Client: The target is a DUF4440 domain-containing protein from Sphingomonadales.

Target sequence: MGYTGPAEDRLAIRELIEAYADAVTRRDAEDWVACWAEDARWEMPDYPEFPPQTGRENIVNLWVSAMAQYPGIMFQAWPGAIEVEGDRAKVRCWTAEVYDQDGDTVRDRGAYEDECVKVDGRWLFSKRSFRNIHKQKQPRGA

Starting minibinder: GVKEDKKIVKAQAKELKKLKKALKPPKTKKNAVIAQNLKNRMKSAGRLIKKIRKLLKQKNKSKKTKARIRRYLRMVSQTLEDVAIYTEKIN

The predicted pose of the binder on its target:
């Protein structure tokens, strides 16, 4: 199933995904946390060192602590599917990120399985579950 | 109702106290990072429990207030479950 539901909702969800990616790239905690519902859930099951987080406060606290490790990050994301039903939506989202880490350039390809909710006229992530597809490291300047 | 919600939050407060005691000092740098996250999660759950109790004392609760109570109860339950699982993994 590709893209279903009202066009204005689908556009707003695309802009939510882009706002998230923009905030990650700028490492802007305020803009990033604004993408999440109050009771949202953030999961990274392929990374056991990052326990799942429930609630916007816990999500941003984990994220801020982690972002010190990703100087120069470029984060890209795009939806491969958006299914809107009323004030809820499901998204399959592909991701690509590049960052420097310990002398290497890291290229991390992944996917988000997302749930979104419309709260007071605004679409927010209610759940994001990240899966790693491929991680590639190459010495910088080699 | 209110009576059921008060029982749930009382059980949550008891479980939170148990989990705070169960978390052992971490032995590795990796587990120290996880343990600090779990401690932060427990502090946040404690603040939510206080908010739930305050909301439960209100008279003539609106539909929005009842929904907030249920939302906060779910957030606490999920947080306590996550803390329990990860405490076991790193102890």
């Amino acid at each position: 199933m590709g893209y279903t539901g009202p066009a204005e909702d689908r556009l707003a969800i695309r802009e939510l995904i882009e706002a998230y990616a923009d905030a990650v790239t700028r490492r802007d905690a305020e803009d990033w946390v604004a993408c999440w519902a109050e009771d949202a859930r953030w999961e990274m099951p392929d990374y056991p060192e990052f326990p799942p987080q429930t609630g916007r406060e816990n999500i941003v606290n984990l994220w801020v602590s982690a972002m010190a490790q990703y100087p120069g990050i470029m984060f890209q994301a795009w939806p491969g599917a958006i299914e809107v039903e009323g004030d809820r939506a499901k998204v399959r989202c592909w991701t690509a990120e590049v960052y420097d880490q310990d002398g290497d350039t890291v290229r991390d390809r992944g996917a988000y399985e997302d749930e979104c909710v419309k709260v007071d006229g605004r679409w927010l992530f209610s759940k994001r579950s990240f899966r790693n597809i491929h991680k590639q490291k190459q010495p910088r300047g080699a | 109702g209110v009576k059921e919600d008060k029982k749930i939050v009382k059980a949550q407060a008891k479980e939170l106290k148990k989990l705070k005691k169960a978390l052992k000092p971490p032995k590795t740098k990796k587990n120290a990072v996880i343990a600090q996250n779990l401690k932060n999660r427990m502090k946040s759950a404690g603040r939510l429990i206080k908010k739930i109790r305050k909301l439960l004392k209100q008279k003539n609760k609106s539909k929005k207030t009842k929904a907030r109570i249920r939302r906060y109860l779910r957030m606490v339950s999920q947080t306590l479950e996550d803390v329990a699982i990860y405490t076991e993994k790193i102890n």

Consultant: All structures and binding effects here are computed, and confirming them would take experiments.

Client: Is complex formation predicted to be favoured or disfavoured by the binder edits R71F/Y86S?

Consultant: Strongly disfavoured. In the starting binder's third helix, R71 forms a salt bridge with target E38 and rests against target D39, while Y86 lies on target P51 and P52. The variant cannot be placed reliably. Losing either the charge pair or the ring against the prolines could be responsible. The starting sequence remains the working design.

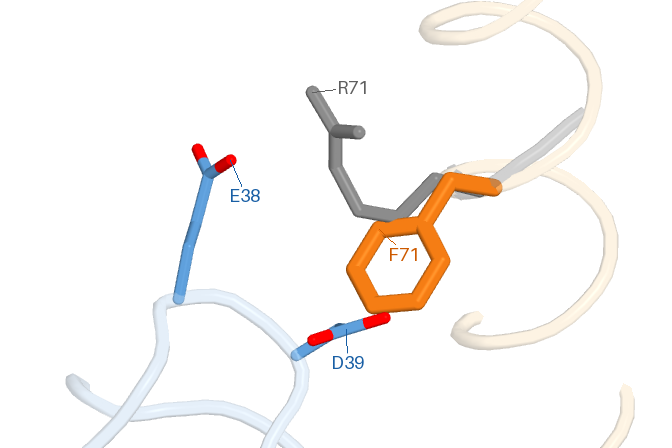
R71F near target E38 and D39, with the variant laid onto the earlier pose, the old side chain gray, the new one orange and target residues blue. Only one of the repeated predictions is pictured each time, with dashes for its possible hydrogen bonds; the discussion ignores those that don't recur across predictions.

Client: Does M75R strengthen predicted binding?

Consultant: No, predicted binding gets much weaker. Binder M75, in the third helix, sits against target D39 and T54, and with arginine no dependable binding arrangement emerges. Despite the nearby acid, this spot seems to need nonpolar packing more than a positive charge.

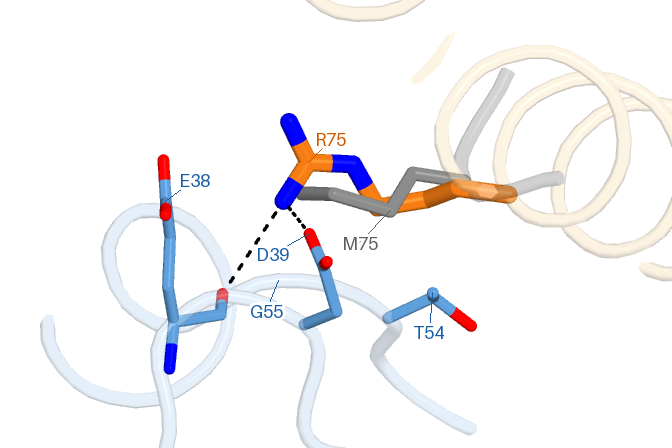
M75R beside target E38, D39, T54 and G55.

Client: Is the K30R/R41E variant expected to hold onto the target as well as before?

Consultant: Yes, and even better in the predictions. In the second helix, binder position 30 goes from grazing target E49 to grazing P48. Binder R41 hydrogen-bonds to the target's P52 backbone and lies against its Q53 and N58, whereas E41 bonds to and rests on Q53. Binder N37 moves its hydrogen bond from target Q53 to the E49 backbone, and binder N37 and L38 settle against target P51. That closer fit may help, though neither edit can be credited alone. Both enter the working design.

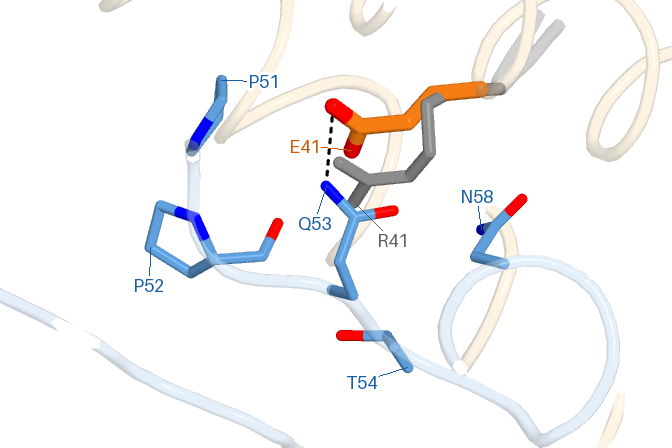
R41E among target P51, P52, Q53, T54 and N58.

Client: Would L38K/Q78L disrupt modelled binding?

Consultant: Yes, it is predicted to be badly disrupted. Binder L38 touches target P51, and binder Q78 lies against target R41 and T54. The variant has no trustworthy placement, so I can only infer that a charge beside the proline, or a nonpolar group between polar neighbours, fits poorly.

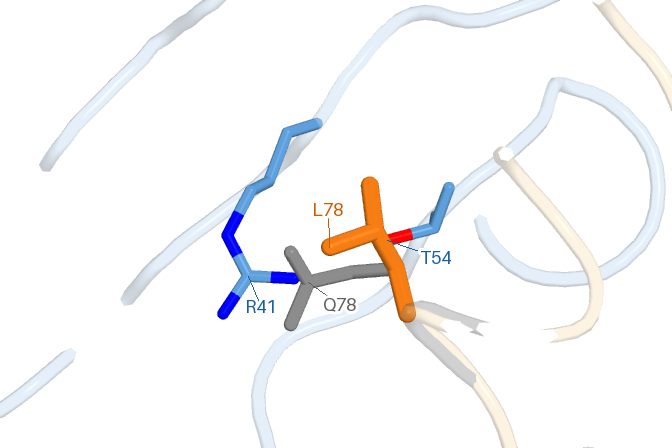
Q78L near target R41 and T54, with the variant laid onto the earlier pose.

Client: True or false: R71K/Y86A is predicted to bind less tightly than the working design.

Consultant: False; it is predicted to bind more tightly. Binder K71 keeps the salt bridge to target E38 and the contact with D39, while binder A86 touches target P51 but no longer P52. Binder R30 gains a salt bridge to target E49, and binder E41 reaches target N58, although binder N37 and L38 lose their recently gained contacts. The aromatic ring at 86 appears dispensable, which casts suspicion on the lost charge in R71F/Y86S. Both edits are carried forward.

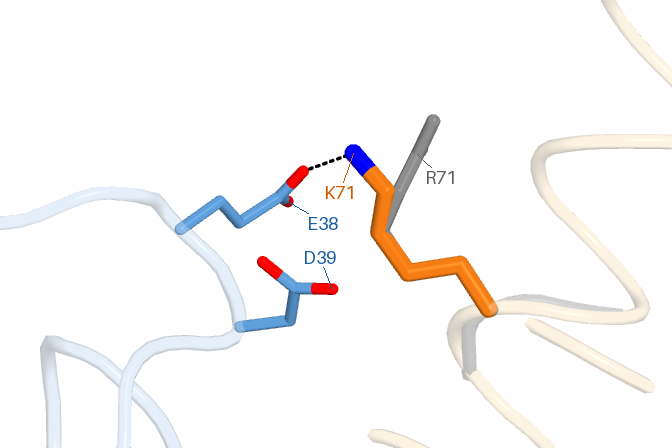
R71K beside target E38 and D39.

Client: Is I34V/D82E likely to strengthen binding?

Consultant: No, it is expected to weaken it greatly. Binder V34 keeps the isoleucine's contact with target E49 and adds P51. Binder E82 still touches target P52, but trades the aspartate's salt bridge to target R41 for a hydrogen bond to T54. The longer side chain may put the same charge in an unsuitable place.

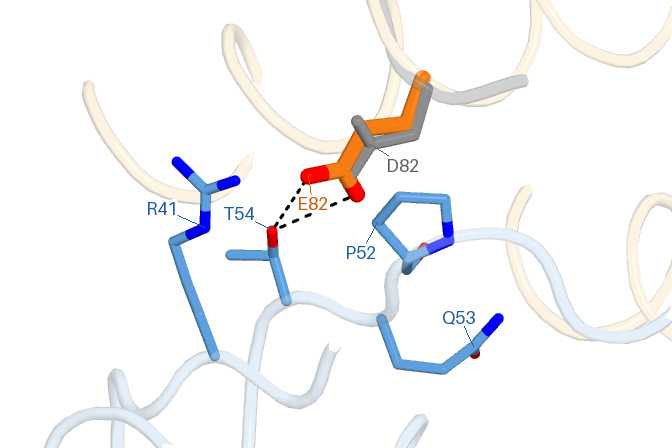
D82E with target R41, P52, Q53 and T54.

Client: Do the predictions have complex formation favoured or disfavoured by D82N alone?

Consultant: Heavily disfavoured. Binder N82 stays against target P52 and hydrogen-bonds to its backbone, but the salt bridge to target R41 is gone. Asparagine is about the size of aspartate and neutral, so this points to the charge pair as the important feature.

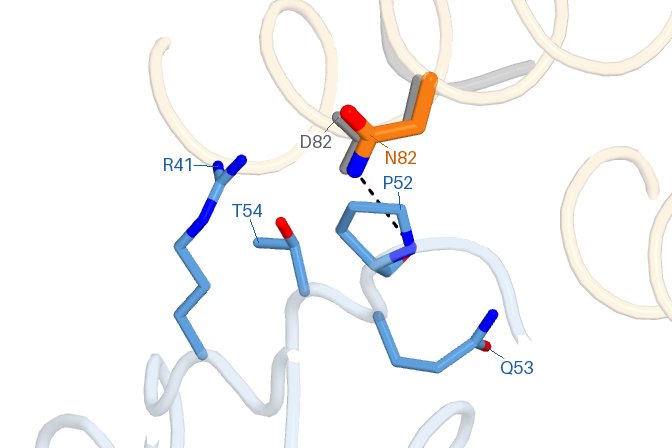
D82N with target R41, P52, Q53 and T54.

Client: Does R30I/M75H strengthen computed binding?

Consultant: No, computed binding becomes far weaker. The edits remove binder R30's salt bridge to target E49 and replace the methionine lying on target D39 and T54. No convincing complex emerges, and this pair alone cannot show which loss matters.

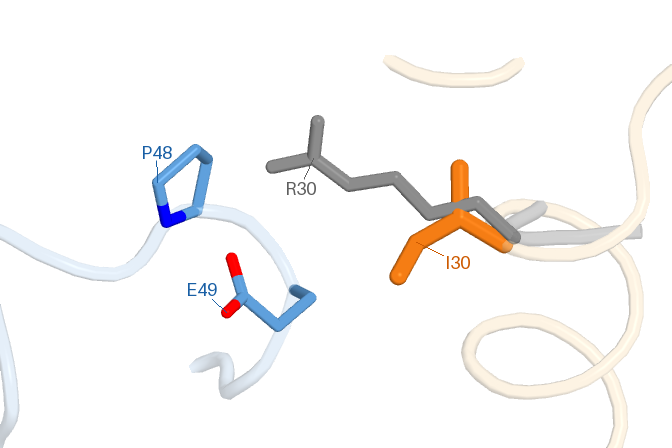
R30I near target P48 and E49, with the variant laid onto the earlier pose.

Client: Is the S44H/M75K variant predicted to hold on as well as the working design?

Consultant: No, it is predicted to hold on far less well. In the working design, binder S44 hydrogen-bonds to target E57, and M75 covers target D39 and T54. The variant's placement is too uncertain to read new contacts from, but lysine at 75 may share arginine's problem of bringing charge into a packing site.

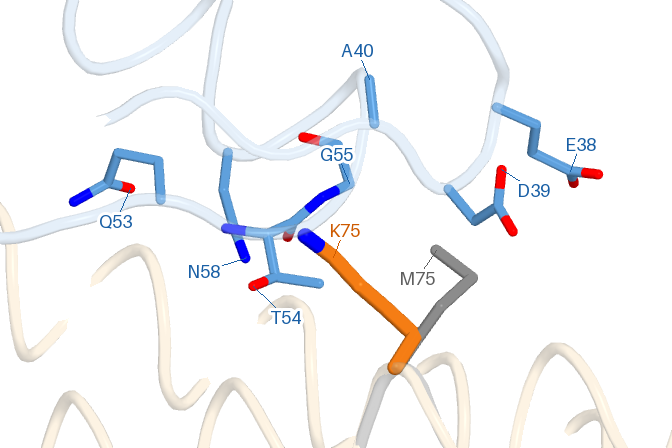
M75K near target E38, D39, T54 and G55, with the variant laid onto the earlier pose.

Client: Would M75H by itself disrupt predicted binding?

Consultant: Yes, severely. Binder H75 touches target T54 and hydrogen-bonds to its backbone, but loses methionine's contact with target D39. Binder K71 also loses its salt bridge to target E38. Flexible, nonpolar methionine seems to seat this part of the helix, and this edit could suffice to explain R30I/M75H.

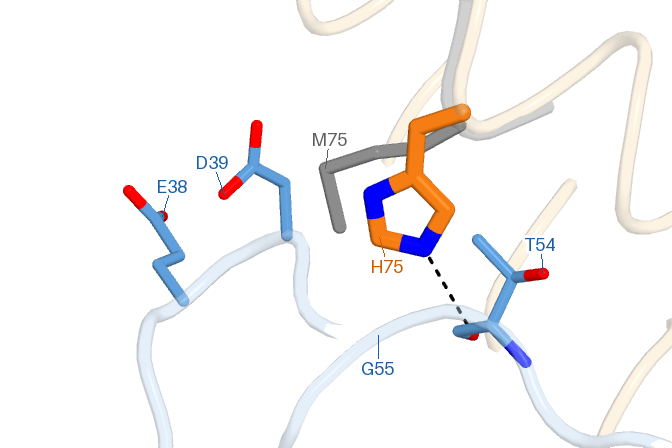
M75H beside target E38, D39, T54 and G55.

Client: True or false: R30E/S44H is expected to bind less tightly than the working design.

Consultant: False; predicted binding is roughly equal. Binder E30 gives up the salt bridge to target E49 and finds no lasting partner. Binder H44 bonds to and lies against target E57 and N58, where serine bonds only to E57, and binder R68 gains a salt bridge to target E38. Gains may offset losses, or both may be small. The working design is unchanged.

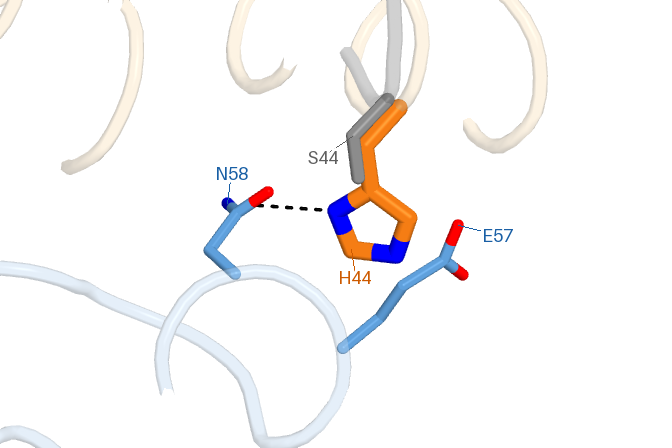
S44H beside target E57 and N58.

Client: Is E41T/K71R likely to strengthen binding?

Consultant: No, the prediction is that it weakens it. Binder T41 keeps the hydrogen bond to target Q53 but loses glutamate's packing against Q53 and N58. Binder R71 makes the same contacts as lysine. Elsewhere, binder R30 loses its salt bridge, while new contacts form at target P48 and the E49 backbone. Threonine may be too short, though its effect is not isolated.

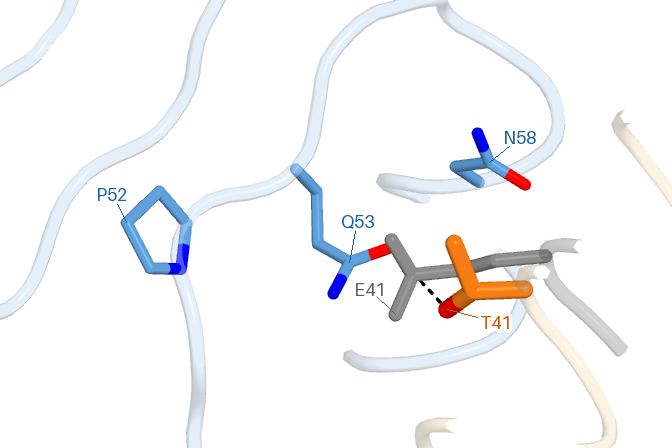
E41T with target P52, Q53 and N58.

Client: Is modelled complex formation favoured or disfavoured by R74L/Q78E?

Consultant: Disfavoured. Binder R74 only brushes target D39, and leucine makes no consistent contact. Binder E78 stays on target T54 but loses glutamine's contact with target R41, forming no salt bridge despite the opposite charges. Both edits make the binder less positive near the target's acidic E38 and D39, which may contribute.

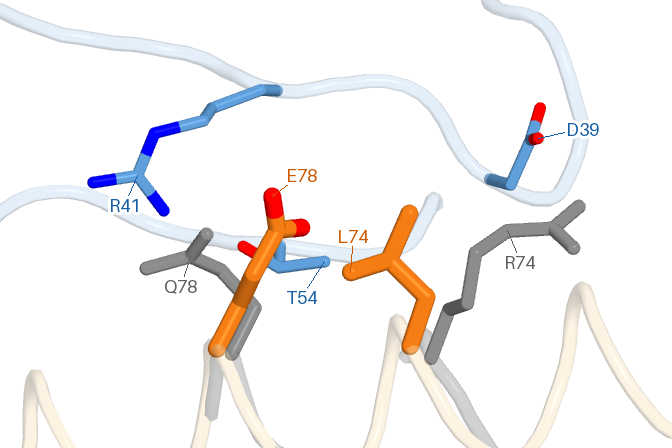
Q78E and R74L with target D39, R41 and T54.

Client: Does E41D/K71Y strengthen binding in the predictions?

Consultant: No, predicted binding is much weaker, and the binder sits differently. Binder position 41 leaves target Q53 and N58 for a salt bridge with target R27. Binder position 71 leaves target E38 and D39 for a hydrogen bond with target Q69. A shorter reach at 41, the lost charge at 71, or both may undermine the original arrangement.

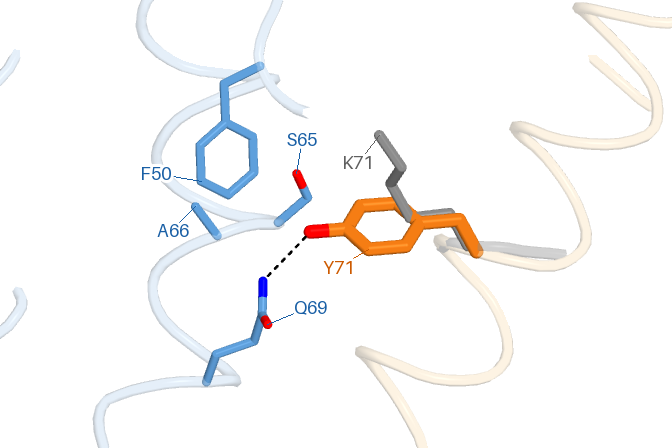
K71Y with target F50, S65, A66 and Q69, with the old binder laid onto the new pose.

Client: Should we expect the E41Q variant to hold onto the target as well as before?

Consultant: Yes, it is predicted to hold on even better. Binder Q41 still lies against target Q53 and N58, but its hydrogen bond moves from Q53 to the P52 backbone. Glutamine can donate a hydrogen bond to that carbonyl, which charged glutamate cannot, and this plausibly helps. Binder N37 regains target Q53 and binder L38 regains target P51, although binder R30 loses its salt bridge and A86 its contact with P51. E41Q joins the working design.

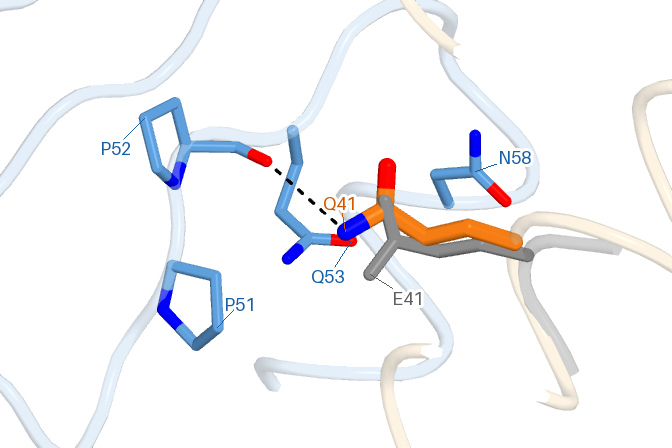
E41Q among target P51, P52, Q53 and N58.

Client: Would K71H/R74T disrupt computed binding?

Consultant: Yes, computed binding suffers. Binder K71's salt bridge to target E38 and packing against D39 give way to a histidine hydrogen bond with D39. Binder T74 loses arginine's faint touch on that same aspartate. Histidine is shorter than lysine and mostly neutral, so the missing charge pair is the likelier cause.

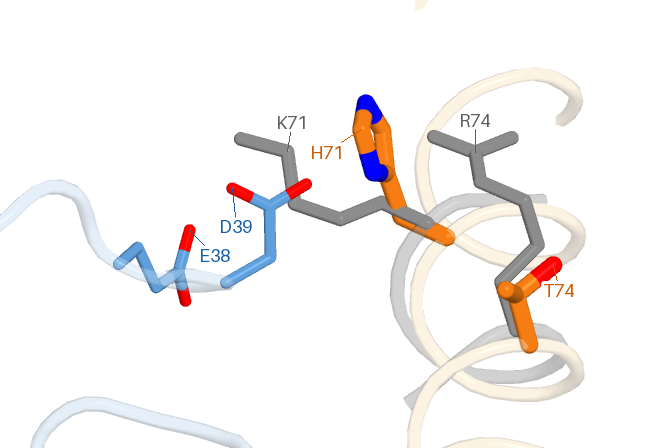
K71H and R74T beside target E38 and D39.

Client: True or false: I34F/Q41Y is modelled to bind less tightly than the working design.

Consultant: True, it is modelled to bind far less tightly. Binder F34 keeps target E49 and adds P51. Binder Y41 keeps glutamine's contacts, adding packing against target P52 and a hydrogen bond with T54. However, binder S44 and R47 both lose their links to target E57, and binder N37 shifts from target Q53 to the E49 backbone. The bulky rings may gain local contacts by displacing the rest of the helix.

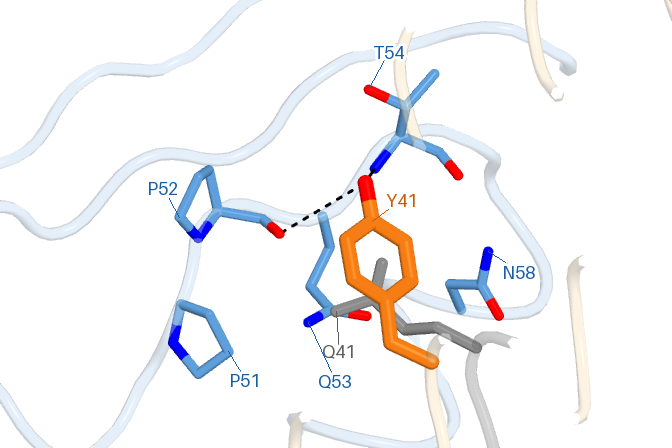
Q41Y among target P51, P52, Q53, T54 and N58.

Client: Is R30M likely to strengthen binding?

Consultant: No, it is predicted to be about neutral. Binder M30 rests against target E49 just as R30 does. The arginine has no salt bridge in the working design, so its charge apparently adds little. The edit is not kept.

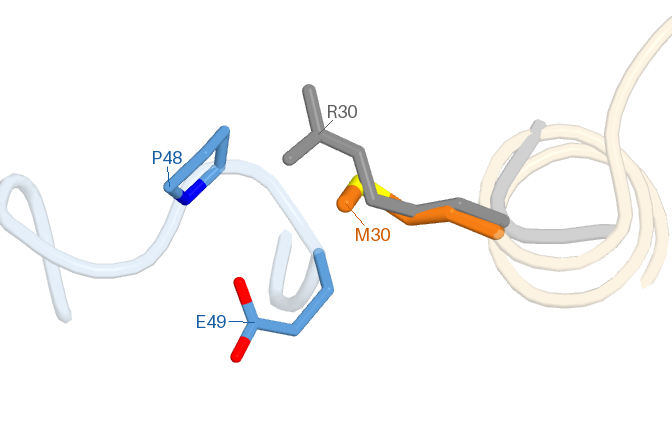
R30M near target P48 and E49.

Client: Which design comes out best overall?

Consultant: The one carrying K30R/R41Q/R71K/Y86A relative to the start, with far better predicted binding and a confidently modelled interface.

Final sequence: GVKEDKKIVKAQAKELKKLKKALKPPKTKRNAVIAQNLKNQMKSAGRLIKKIRKLLKQKNKSKKTKARIRKYLRMVSQTLEDVAIATEKIN

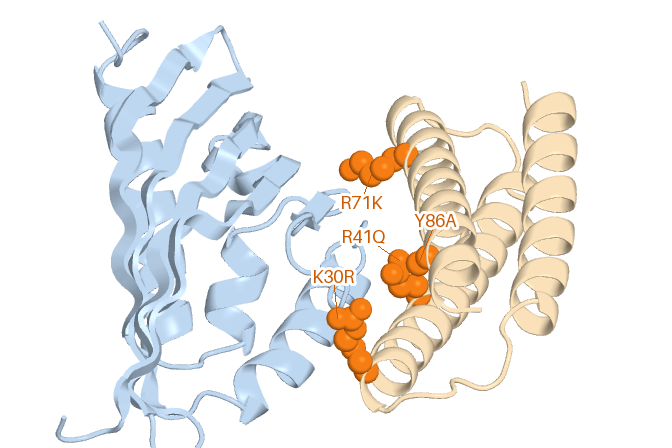
The whole final complex, with the target pale blue, the binder pale orange and side chains that differ from the start as orange spheres.

Client: What does this target want from a binder?

Consultant: On the binder's third helix, the predictions favour nonpolar packing flanked by salt bridges. The clearest evidence, from single edits, supports methionine at 75 against target D39 and T54, and aspartate at 82 facing target R41. Paired edits suggest a positive residue at 71, preferably lysine, for target E38, and glutamine at 78 against target R41 and T54. Binder Y72 also bonds to target E38, but is never varied.

On the second helix, they favour glutamine at binder position 41, reaching the target's P52 backbone while lying along Q53 and N58. Around it, binder I34 and L38 pack against target E49 and P51 respectively, binder N37 bonds to target Q53, and binder S44 and R47 engage target E57. Binder position 30 is more forgiving, and alanine suffices at 86.

The predictions argue against basic residues or histidine at binder position 75, lengthening or neutralising the acid at 82, removing the charge at 71, and putting aromatic rings at 34 and 41 together. They favour keeping the links to target E38, R41 and E57 over trading them for new contacts nearby.